# Mutating a nanobody against LC3C

The target is microtubule associated protein 1 light chain 3 gamma (LC3C).

Target sequence: MQTPQKTQSLRPFKQRKSLATRQEEVAGIRAKFPNKIPVIVERYPREKFLPPLDKTKFLVPQELTMTQFLSIIRSRLVLGASEAFYLLVNNKSLVSMSVTMAEVYRDYQDEDGFVYVTYASQEMFGCLAPGRPCRPLQ

Starting nanobody, numbered sequentially rather than by an antibody scheme: EVKLVESGGGLVQPGGSLRLSCAASGFTFSIYSMGWYRQTPGKQRDLVADINRNNITIYGDSVKGRFTISRDNTKNTVYLQMNSLKPEDTAVYYCAALQVFWDEQSYWGQGTQVTVSS

Every structure and binding effect described here is computed, not measured.

## 1. Trp102Met

The first candidate carries Trp102Met in the binder's CDR3, and the predicted effect is strongly negative. The tryptophan rests against Ile29, Pro38, Lys57, Phe58, Leu59 and Phe114 of the target, a largely hydrophobic patch. Methionine yields no reliable pose, so its contacts are unknown, but a thin, flexible chain probably cannot replace the broad indole ring. The starting design remains the incumbent, the best so far.

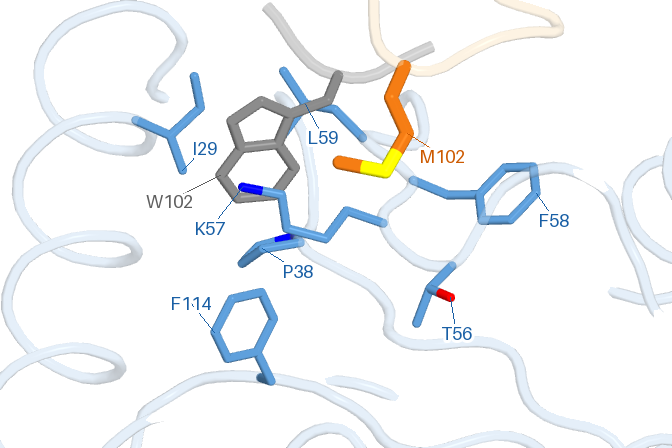
Trp102Met laid onto the earlier pose, with the old side chain gray, the new one orange, and target residues including Ile29, Pro38 and Phe114 blue. In every panel, a dashed line is a polar contact in that particular model; the text goes by what most predictions agree on, which may be fewer bonds.

## 2. Gln99Ser

Gln99Ser, also in CDR3, has a positive predicted effect. Both residues hydrogen-bond to target Lys36 through the backbone, while the binder's neighboring Val100 gains a contact with target Phe69. The smaller side chain may let the loop settle more comfortably. This candidate becomes the incumbent.

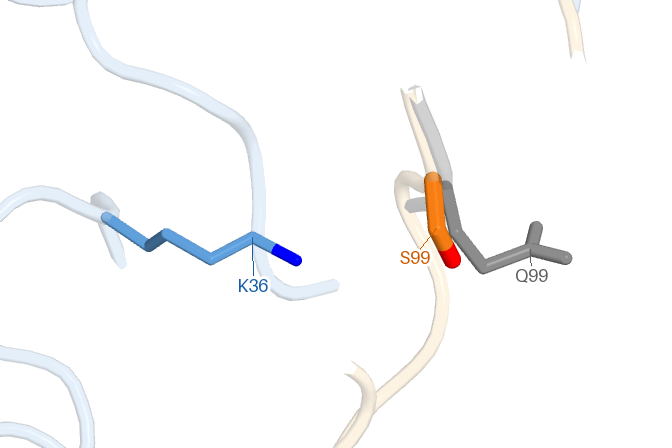
Gln99Ser beside target Lys36.

## 3. Ser33Trp

For Ser33Trp in CDR1, the predicted effect is strongly negative. Serine only grazes target Ile72, whereas tryptophan lies against both Leu64 and Ile72. Elsewhere, however, binder Asp50, Val100 and Gln105 lose their packing against target Gln68, Phe69 and Phe33, respectively. The bulky ring seems to win local contact at the expense of the wider fit, and it is dropped.

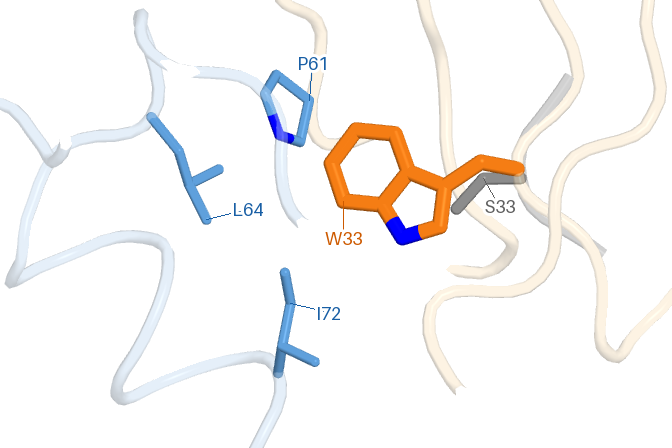
Ser33Trp near target Pro61, Leu64 and Ile72, with the old binder laid onto the new pose.

## 4. Trp102Tyr

Trp102Tyr puts a smaller aromatic residue in CDR3, with a negative predicted effect. Tyrosine keeps target Ile29, Lys57 and Phe58 and adds Leu59, but loses Pro38 and Phe114. The next three binder residues also lose their links to target Lys32, Lys36 and Phe33, which a hydrogen bond gained between binder Asp50 and target Gln68 apparently cannot offset. The incumbent stands.

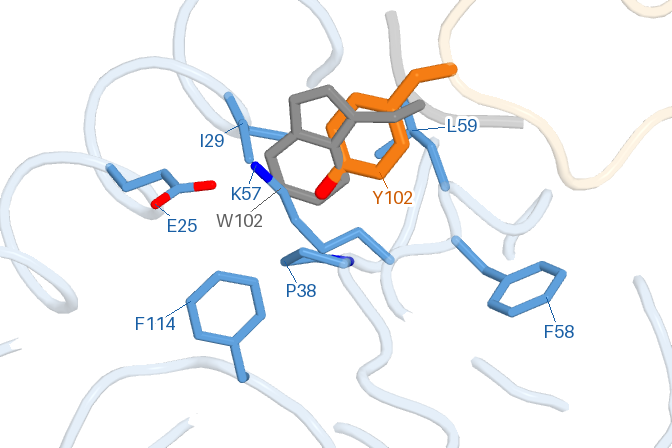
Trp102Tyr among target residues including Ile29, Pro38, Leu59 and Phe114.

## 5. Trp102Phe

The predicted effect of Trp102Phe is strongly negative. No dependable pose emerges to compare with the tryptophan's contacts around target Pro38 and Phe114. Aromatic character alone appears insufficient here, and Trp102 stays.

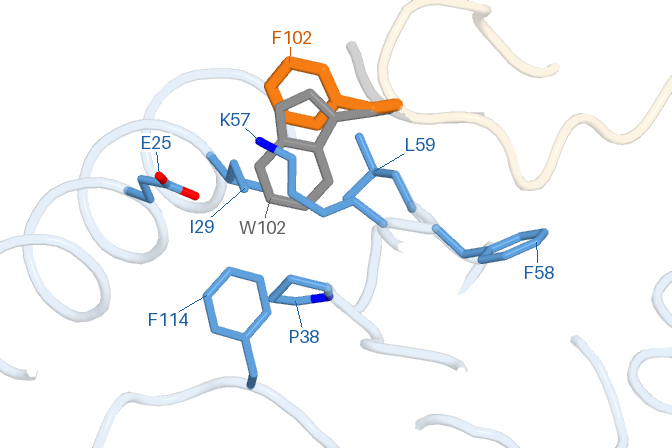
Trp102Phe with target residues including Pro38, Phe58 and Phe114.

## 6. Trp102Gln

Trp102Gln makes the same position polar, and the predicted effect is strongly negative. Glutamine gives up the tryptophan's packing partners and rests only on target Leu59. As with tyrosine, the adjoining loop loses its salt bridge to target Lys32, its backbone hydrogen bond to Lys36 and its packing against Phe33. This suggests that the indole both fills the patch and positions its neighbors. The incumbent is unchanged.

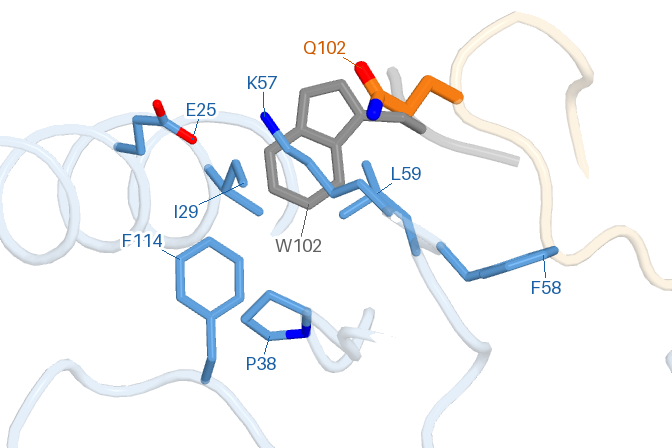
Trp102Gln with target residues including Ile29, Lys57 and Leu59.

## 7. Phe101Arg

With Phe101Arg in CDR3, the predicted effect is strongly positive. Phenylalanine leans on target Arg76, and the new arginine places its positive charge near that same residue. Like charges normally repel, so the contacts do not explain the gain. Arg101 joins Ser99 in the incumbent.

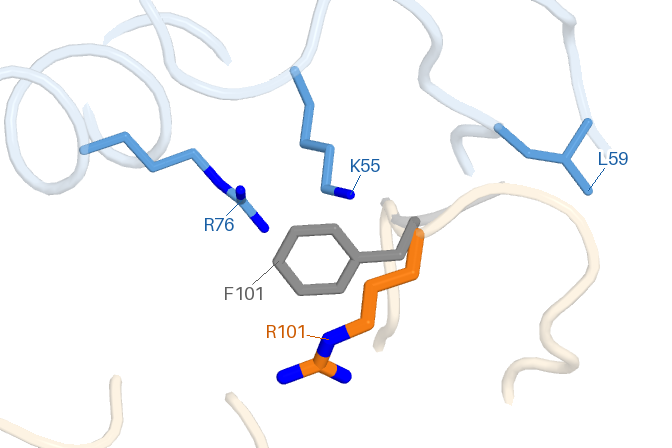
Phe101Arg near target Lys55, Leu59 and Arg76.

## 8. Ser33Leu

Ser33Leu in CDR1 gives a positive predicted effect. Serine has no consistent target contact in the incumbent, while leucine reaches Ile72 on a target helix. A hydrogen bond between binder Ser106 and target Lys36 is lost. Leucine plausibly offers enough hydrophobic surface to meet the isoleucine without the disruptive bulk of tryptophan. The mutation is carried forward.

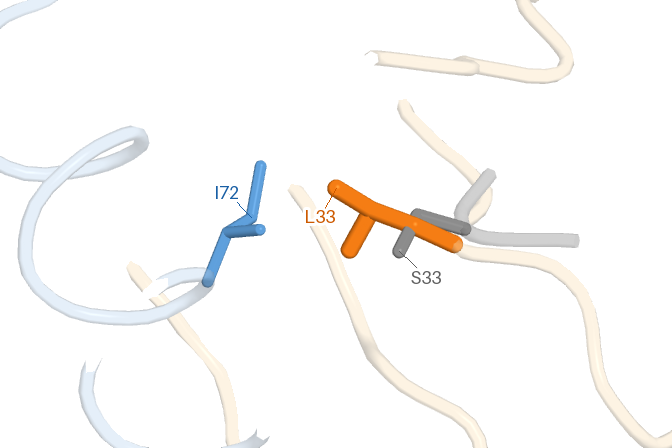
Ser33Leu beside target Ile72.

## 9. Asp103Val

This candidate carries Asp103Val in CDR3, and its predicted effect is negative. Aspartate touches target Ile29 and forms a salt bridge with Lys32. Valine keeps Ile29 and adds target Phe33, and binder Ser106 regains its bond to target Lys36, but the salt bridge is gone. A polar partner for the lysine seems to be worth more than extra hydrophobic contact, so Asp103 stays.

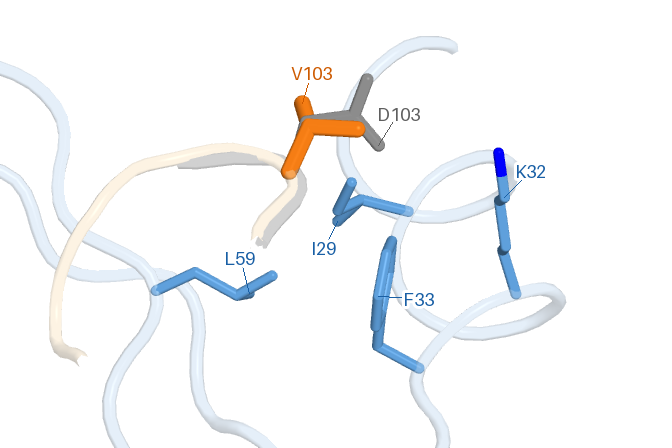
Asp103Val with target Ile29, Lys32, Phe33 and Leu59.

## 10. Gln105Gly

Gln105Gly removes a CDR3 side chain, with an essentially neutral predicted effect. Glutamine lies against target Phe33, whereas glycine only brushes Phe33 and Lys36. Binder Arg101 also no longer sits close to target Arg76. Either the lost packing matters little or reduced repulsion balances it. The incumbent is retained.

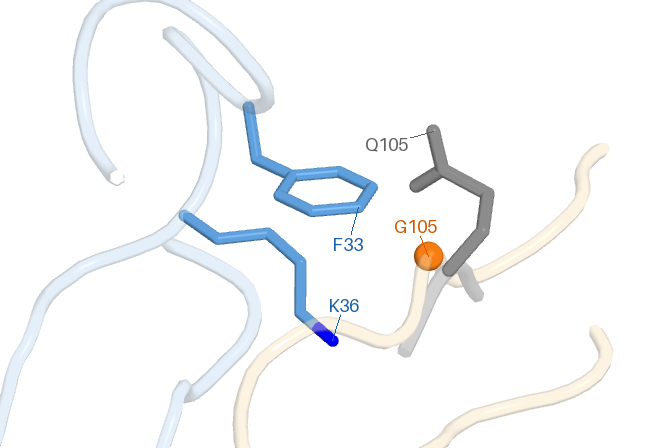
Gln105Gly near target Phe33 and Lys36.

## 11. Arg101Lys

Arg101Lys exchanges one basic CDR3 residue for another, and the predicted effect is about neutral. Lysine lacks the arginine's close approach to target Arg76 and makes only glancing contact with Lys36 and Leu59. A long, positively charged side chain may therefore matter more than any particular contact. The incumbent keeps Arg101.

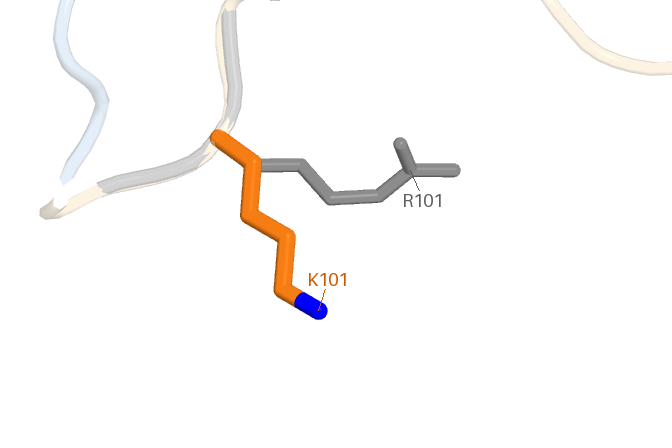
Arg101Lys, with no target residue near enough to be drawn.

## 12. Arg101Ala

Shortening that side chain through Arg101Ala has a strongly negative predicted effect. Alanine trades proximity to target Arg76 for contact with Phe58, and the binder shifts. Its CDR2 residues Asn52 and Arg53 gain hydrogen bonds to target Ser71 and Ser75, but framework Tyr37 loses target Glu63 and Gln68, and framework Leu47 loses Gln68 too. A long basic residue may help maintain the binder's orientation, though the contacts do not show how. The candidate is set aside.

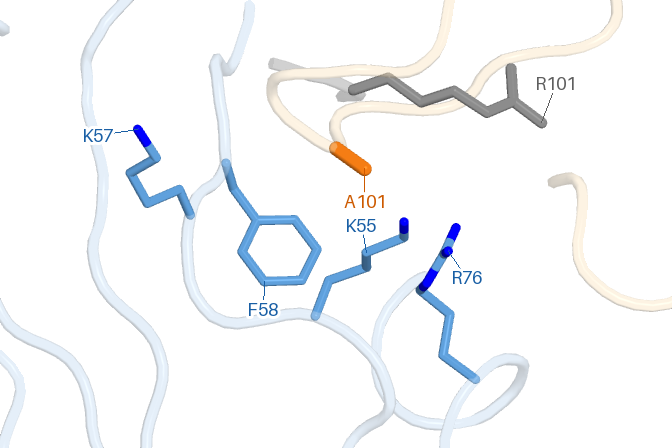
Arg101Ala with target Lys55, Lys57, Phe58 and Arg76.

## 13. Gln105Ala

The predicted effect of Gln105Ala in CDR3 is roughly neutral. Alanine meets target Phe33 just as glutamine does. Together with the glycine result, this suggests that the glutamine's amide contributes little. The incumbent holds.

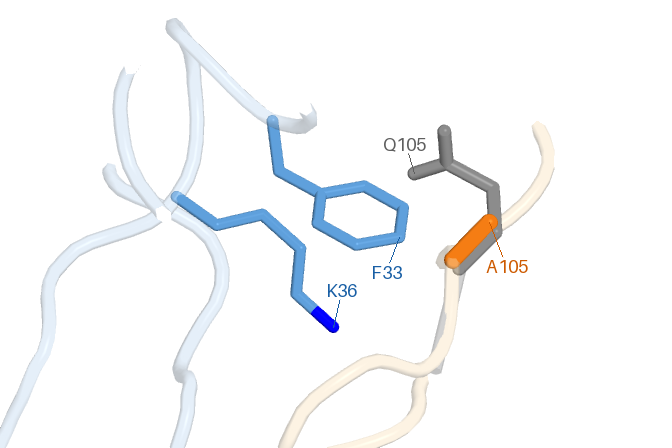
Gln105Ala beside target Phe33 and Lys36.

## 14. Asp50Ala

In CDR2, Asp50Ala produces a strongly negative predicted effect. Aspartate hydrogen-bonds to Gln68 on a target helix, while alanine has no polar side-chain group and scarcely reaches it. Binder Ser106 regains its bond to target Lys36, but the bond to Gln68 appears far more valuable. Asp50 is kept.

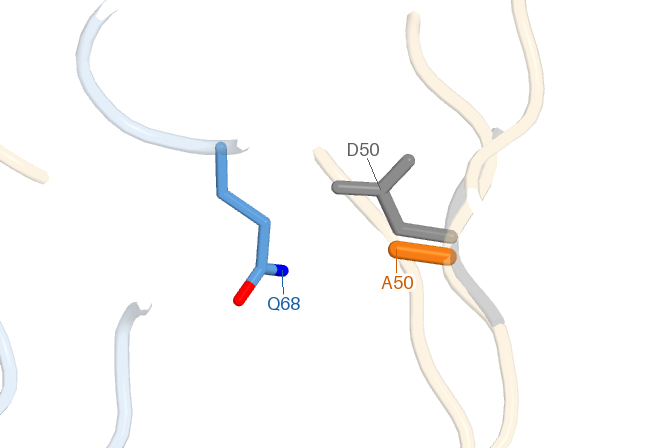
Asp50Ala beside target Gln68.

## 15. Asp103Asn

Asp103Asn removes a charge from CDR3, and the predicted effect is close to neutral. Asparagine still touches target Ile29 and replaces the salt bridge to Lys32 with a hydrogen bond. Binder Ser106 also bonds to target Lys36, as it does in the valine candidate. The contrast with valine implies that target Lys32 needs a polar partner, though not necessarily a charged one. The incumbent stays.

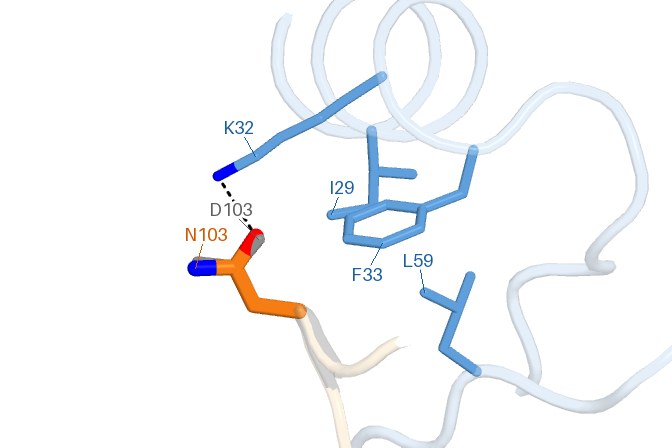
Asp103Asn with target Ile29, Lys32, Phe33 and Leu59.

## The best design

The final incumbent combines Ser33Leu, Gln99Ser and Phe101Arg. Relative to the start, their joint predicted effect is strongly positive, and the interface is modelled with confidence.

Final sequence: EVKLVESGGGLVQPGGSLRLSCAASGFTFSIYLMGWYRQTPGKQRDLVADINRNNITIYGDSVKGRFTISRDNTKNTVYLQMNSLKPEDTAVYYCAALSVRWDEQSYWGQGTQVTVSS

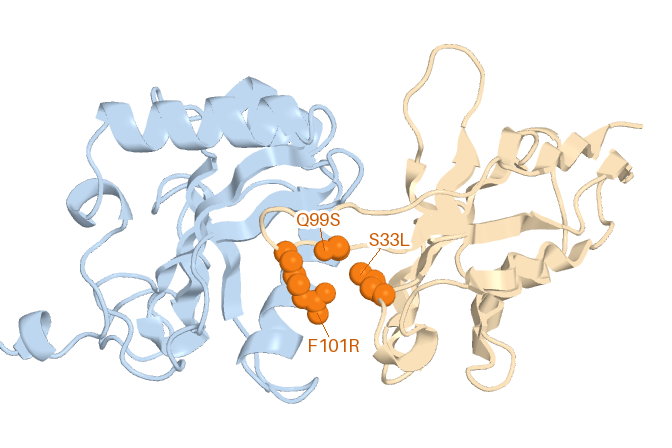
The final complex, with the target pale blue, the binder pale orange, and side chains that differ from the start as orange spheres.

## What the predictions favor

The predictions favor a CDR3 anchored by tryptophan at position 102, set against target Ile29, Pro38, Lys57, Phe58 and Phe114. Next to it, they favor a long basic residue at 101, either arginine or lysine, and aspartate or asparagine at 103 to partner target Lys32. Serine is preferred to glutamine at 99, while 105 tolerates glutamine, alanine or glycine.

Outside CDR3, the favored binder offers aspartate at 50 to hydrogen-bond with target Gln68, and a medium-sized hydrophobic residue, leucine, at 33 to meet target Ile72. In the model, binder Val100 also pairs backbone to backbone with target Leu59, and binder Tyr37, Leu47, Ile58 and Trp108 cover the target stretch from Glu63 to Gln68, but their alternatives are untested.

The changes to avoid, by these predictions, are replacing Trp102, even with another aromatic residue, putting tryptophan at 33, using alanine or phenylalanine at 101, and removing the polar group at 50 or 103.